The starting design is a 116-residue nanobody that sits against a largely helical, lysine- and arginine-rich surface of a DoxX family membrane protein from Corynebacterium. All structures and effects on binding here are computed, not measured.

Target: MSMQIPESVRLAAVLVPLAGVGALHFPPKTARVVDRLIPEFLPGPKRAWTVGSGVIEVGTAAALLMPRTRSAAATVAAVLLTALWVGNIKMAWDWRGKSPSKRAIAYGRLPLQIPLIAAARSLR

Starting design: QVQLVESGGGLVRTGGSLRLSCAASGSISGIFDAKWYRQAPGLQREWIATIDAFDTTYYASSVEGRFTGSRENEETVYLYLNNLEPEDTAVYYCEVFYAPTGNSYWGQGTQVTVSS

Predicted complex (target, then binder):
Amino acid sequence: MSMQIPESVRLAAVLVPLAGVGALHFPPKTARVVDRLIPEFLPGPKRAWTVGSGVIEVGTAAALLMPRTRSAAATVAAVLLTALWVGNIKMAWDWRGKSPSKRAIAYGRLPLQIPLIAAARSLR
Amino acid sequence: QVQLVESGGGLVRTGGSLRLSCAASGSISGIFDAKWYRQAPGLQREWIATIDAFDTTYYASSVEGRFTGSRENEETVYLYLNNLEPEDTAVYYCEVFYAPTGNSYWGQGTQVTVSS
């Protein structure tokens, strides 16, 4: 029991990044940065994807706060974080020939997402 | 296909000013970050300015206080060259980074000549 990670820590590990990153989709300056990262293969305006994903991320974070919806929101978060991880693997492939600093960002965040996905799955 | 065009160079007298422009065309839908370089005859290419994804600018010490970089829009960045000296004579290049594919693009360069 004392060796288990508490639910509150697992919840914060998912909720804080989800709410924080989601909120950054709305102010004009940070939204423009997000726009520039939207994959080319996605149809429609990049701003629509930025706003839409931000709404989903913030809404999922809000649903995680309510015990009644936490299990469902954790499932949505696990799916979102897994889809983002797959996208970040593609980005790491695309950036493989770039500066050491760009490679560090692209590669370094891949293993950091594994505990987040695990935390989201544990809250289901 | 993406094409990158630098422009705005020319001949100016010492103390003069120029505005260099770097415009991306084709299917690019957002410059993530951009860098400016210059190459004087017989010398190695020198980094002089960066405009990052948050529009924060960084400069080499040789040009700091005299050159100003800015982002005009998602496809165009500027470099303002002020108080030019003969030592600033070079071909100026921009490099833009397109994050979705990880590709970098370079233009052909624009000549800046500063006369005494």

In the binder's CDR1, S29 hydrogen-bonds to target K46, F32 rests on target V33 and L37, and D33 forms a salt bridge with target K102. The CDR2 backbone bonds to target K29 and R36, and framework E74 pairs with that arginine. In CDR3, F97 lies against target W95, K98 and K102, while Y98 bonds to target E40.

Substituting F to W at both positions 32 and 97 appears to impair predicted binding greatly. No reliable pose emerges. Both phenylalanines already lie against the target, so larger rings may not fit at one or both sites.

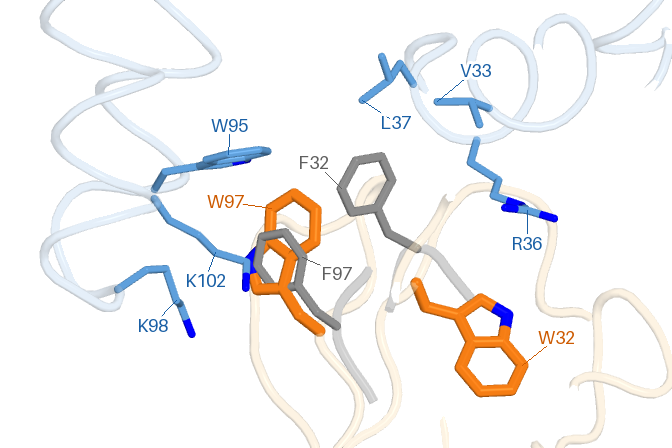
F to W at positions 32 and 97, overlaid on the earlier pose near target L37 and W95, with old side chains gray, new ones orange and target residues blue. Here and below, any dashes link polar atoms that lie close in one sampled model; only those that persist from model to model count as bonds in the text.

I to K at position 28 with G to R at position 102: a far worse predicted binder. Binder K28 reaches the backbone of target E40 and L42, but R102 loses glycine's backbone bond to target K98. The pose shifts, and binder D33 loses its salt bridge. Neither substitution can be blamed alone.

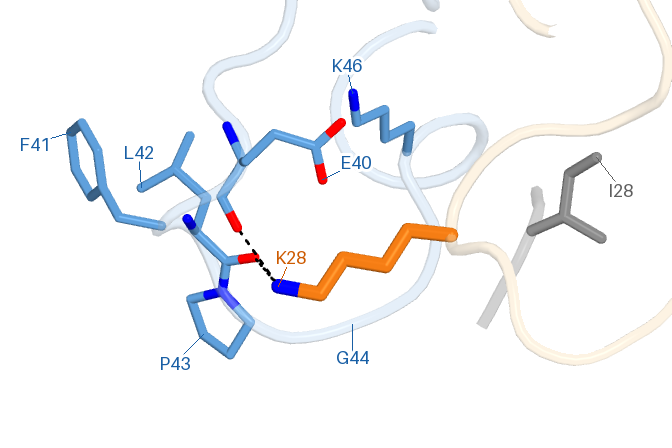
I to K at position 28 near target E40, L42 and K46, with the old binder overlaid on the new pose.

For I to K at position 28 with P to Q at position 100, the computed call is improved binding. Where proline only grazed the target, binder Q100 bonds to the backbone of target L37 and fits against I38 and P39, plausibly because its amide can donate hydrogen bonds. Binder K28 meets target E40, which binder Y98 releases. Both substitutions carry forward.

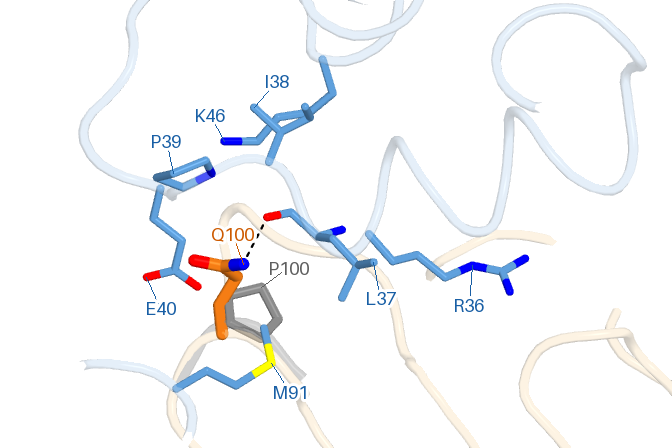
P to Q at position 100, beside target L37, I38 and P39.

G to V at position 30 with D to E at position 33 seems to diminish predicted affinity sharply. Binder V30 adds contact with target R36, and E33 keeps the salt bridge to target K102. The contacts do not explain the loss.

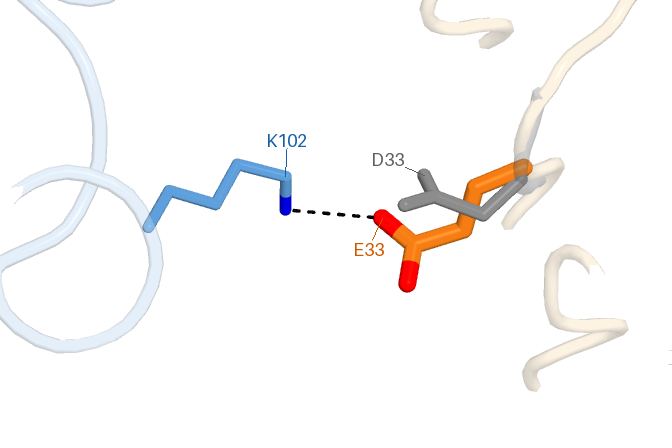
D to E at position 33, beside target K102.

It seems that A to I at position 53 with G to F at position 102, placed in the best design so far, is highly unfavorable to modelled binding. The mutant has no dependable pose. The original residues bond through their backbones to target R36 and K98, and added bulk may obstruct that approach.

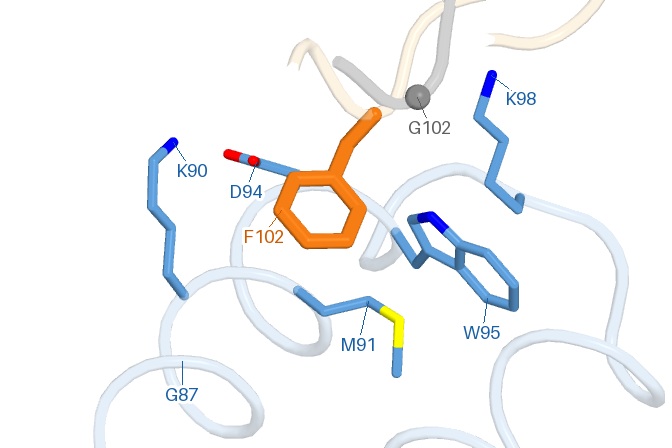
G to F at position 102, near target D94, W95 and K98.

F to D at position 97 with G to R at position 102 appears to improve predicted binding. Binder D97 replaces ring packing with salt bridges to target K98 and K102, suggesting that these lysines suit an acid. Binder R102 trades the bond to target K98 for a backbone bond with target D94, and lies against target R96 despite their like charges. Both are kept, so a substitution from a losing pair can belong to a winning one.

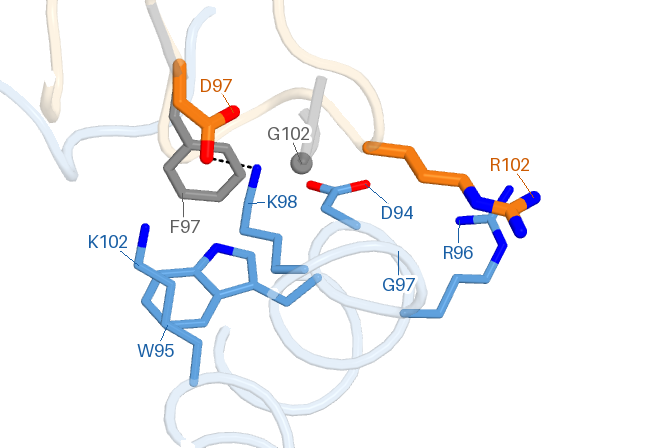
F to D at position 97 and G to R at position 102, with target R96, K98 and K102.

G to Q at position 30 with D to S at position 33: little change in predicted binding. Binder Q30 settles against target D35 and R36, while S33 gives up the salt bridge to target K102. Either that bridge is dispensable here or the new contacts offset it. Neither substitution is kept.

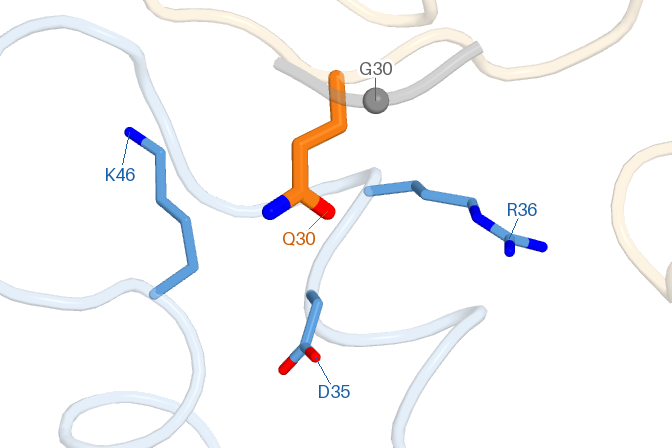
G to Q at position 30, near target D35, R36 and K46.

For K to I at position 28 with G to N at position 30, computed binding is essentially unchanged. Binder I28 and N30 turn glancing contacts into packing against target E40 and R36, respectively. The lysine seems inessential, though the best design so far retains it.

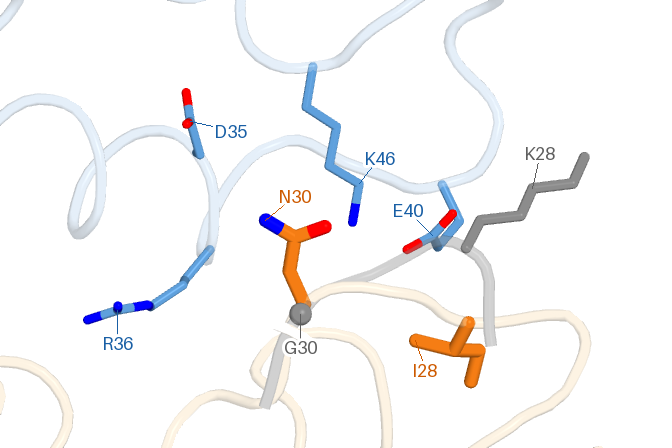
K to I at position 28 and G to N at position 30, with target R36 and E40.

I to T at position 31 with D to E at position 97 seems to diminish modelled affinity severely, leaving no trustworthy pose. Glutamate keeps the charge but may be too long for the target's lysine pair. Alternatively, binder I31, which only skims target R36, may support its own loop.

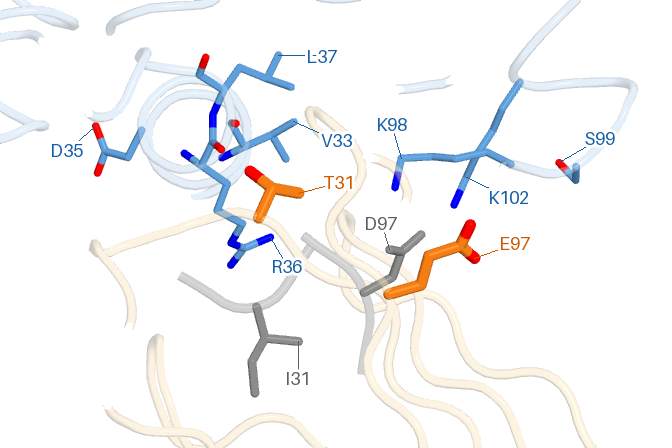
I to T at position 31 and D to E at position 97, overlaid on the earlier pose near target R36, K98 and K102.

It seems that S to A at position 29 with Q to Y at position 100 is strongly unfavorable to predicted binding. Alanine cannot make serine's hydrogen bond to target E40. Tyrosine spreads across target L37 through E40 and M91, exchanging glutamine's bonds to the target backbone at R36 and I38 for one at L37. Broader packing may not repay the lost polar contacts.

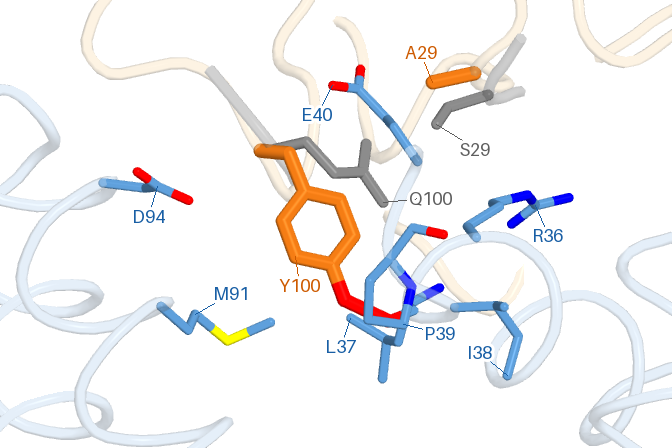
S to A at position 29 and Q to Y at position 100, with target L37, E40 and M91.

K to R at position 28 with S to N at position 29 appears to have little effect on modelled binding. Binder R28 bonds to the backbone of target E40 and G44, where lysine made only light contact, and position 29 switches its hydrogen bond from target E40 to K46. This looks like an even trade and is not retained.

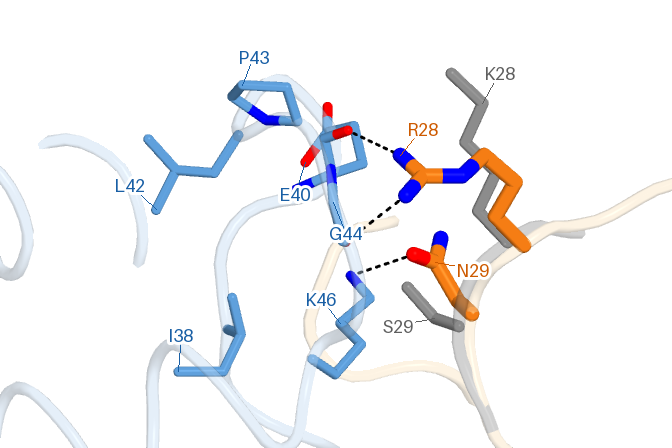
K to R at position 28 and S to N at position 29, with target E40, G44 and K46.

F to Q at position 32 with D to G at position 97: a much worse predicted binder. Position 32 leaves target L37 and W95 for target R32 and R36, glycine forfeits both lysine salt bridges, and the pose shifts. A hydrophobic anchor and a charged one are probably lost together.

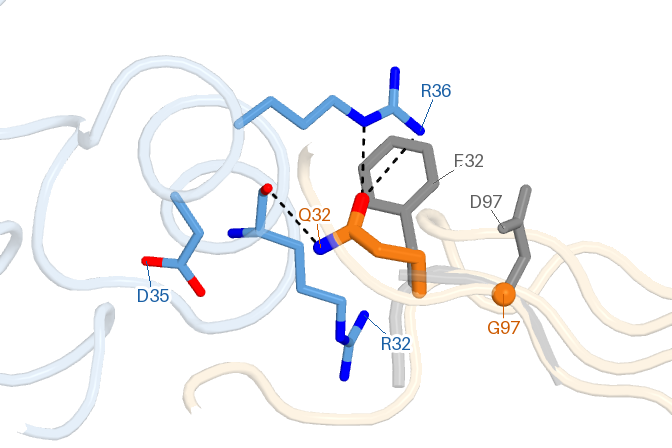
F to Q at position 32 and D to G at position 97, with target R32, D35 and R36 and the old binder overlaid on the new pose.

For S to W at position 29 with F to L at position 32, the computed call is greatly weakened binding. The nanobody docks differently, with W29 against target P45 and R47 instead of E40, and L32 against target D35 instead of L37 and W95. An aspartate is probably a poor partner for leucine.

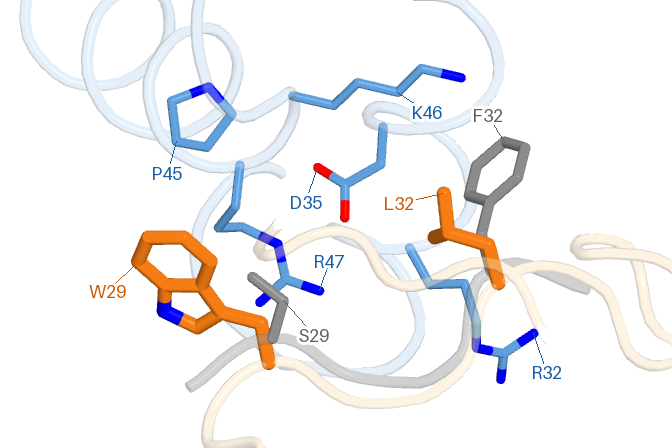
S to W at position 29 and F to L at position 32, with target D35, P45 and R47 and the old binder overlaid on the new pose.

S to A at position 27 with G to F at position 30 seems to enhance predicted affinity. Binder positions 27 and 29 lose hydrogen bonds to target E40, but F30 covers target D35, R36 and K46, where glycine offered almost nothing. The ring may suit the long carbon stretches of arginine and lysine. Binder D55 gains salt bridges to target R32 and R36, though these also appear in mutants that do not improve. Both substitutions carry forward.

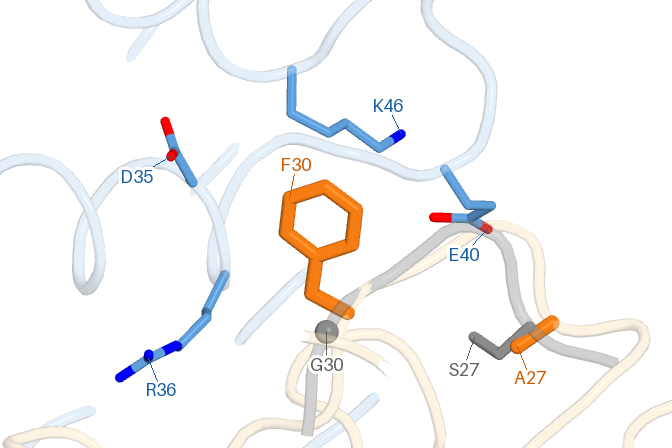
S to A at position 27 and G to F at position 30, with target D35, R36, E40 and K46.

It seems that F to Y at position 32 with R to K at position 102 is very unfavorable to computed binding. No convincing pose is found. A hydroxyl may be unwelcome beside target L37 and W95, or lysine may not reproduce arginine's packing against target R96.

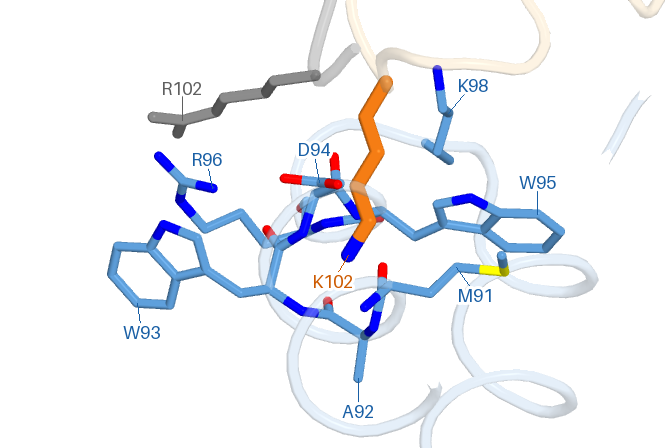
R to K at position 102, overlaid on the earlier pose near target D94, W95 and R96.

D to N at position 55 with Y to N at position 98 appears to impair predicted binding heavily, and the pose is uncertain. Neutral N55 cannot form salt bridges with target R32 and R36. Binder Y98 bonds to target K98 through its backbone, so its ring may matter for loop shape.

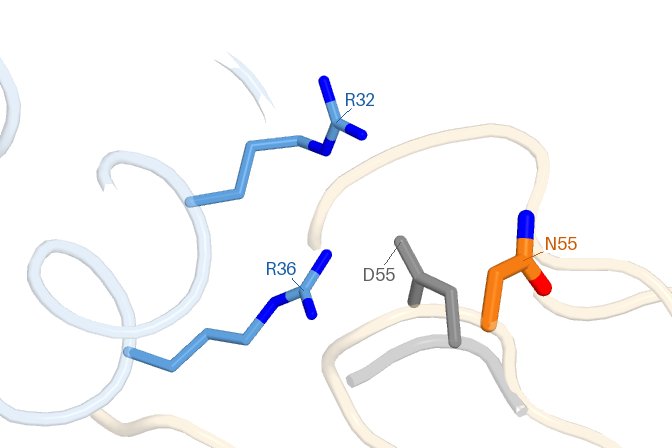
D to N at position 55, overlaid on the earlier pose beside target R32 and R36.

The best design overall carries A27, K28, F30, D97, Q100 and R102. It has a confidently modelled interface and is predicted to bind far better than the start.

Final design: QVQLVESGGGLVRTGGSLRLSCAASGAKSFIFDAKWYRQAPGLQREWIATIDAFDTTYYASSVEGRFTGSRENEETVYLYLNNLEPEDTAVYYCEVDYAQTRNSYWGQGTQVTVSS

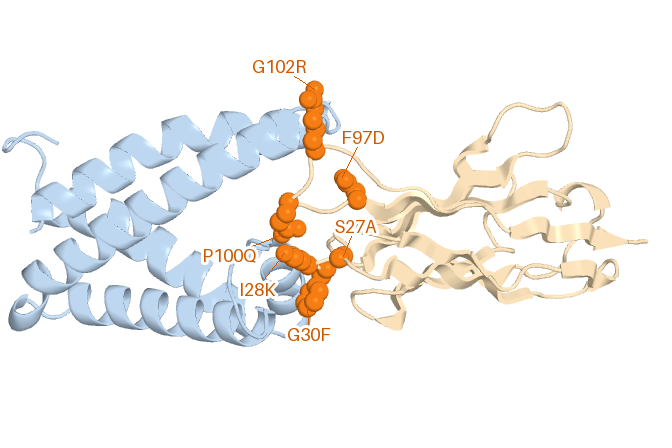
The final complex, with the target pale blue, the binder pale orange and side chains that differ from the start as orange spheres.

The predictions favor acids facing this target's basic patches: binder D97 at target K98 and K102, D55 at target R32 and R36, and E74 at target R36. They also favor phenylalanine at binder position 32 against target L37 and W95, another at 30 over target D35, R36 and K46, glutamine at 100 for the target backbone, and arginine at 102 beside target R96. Binder position 28 is comparatively permissive. Because substitutions come in pairs, individual roles remain inferences, but the predictions argue against replacing binder F32, adding bulk at 53 or 100, removing the charge at 55 or 97, or assuming that glutamate can stand in for aspartate at 33 or 97.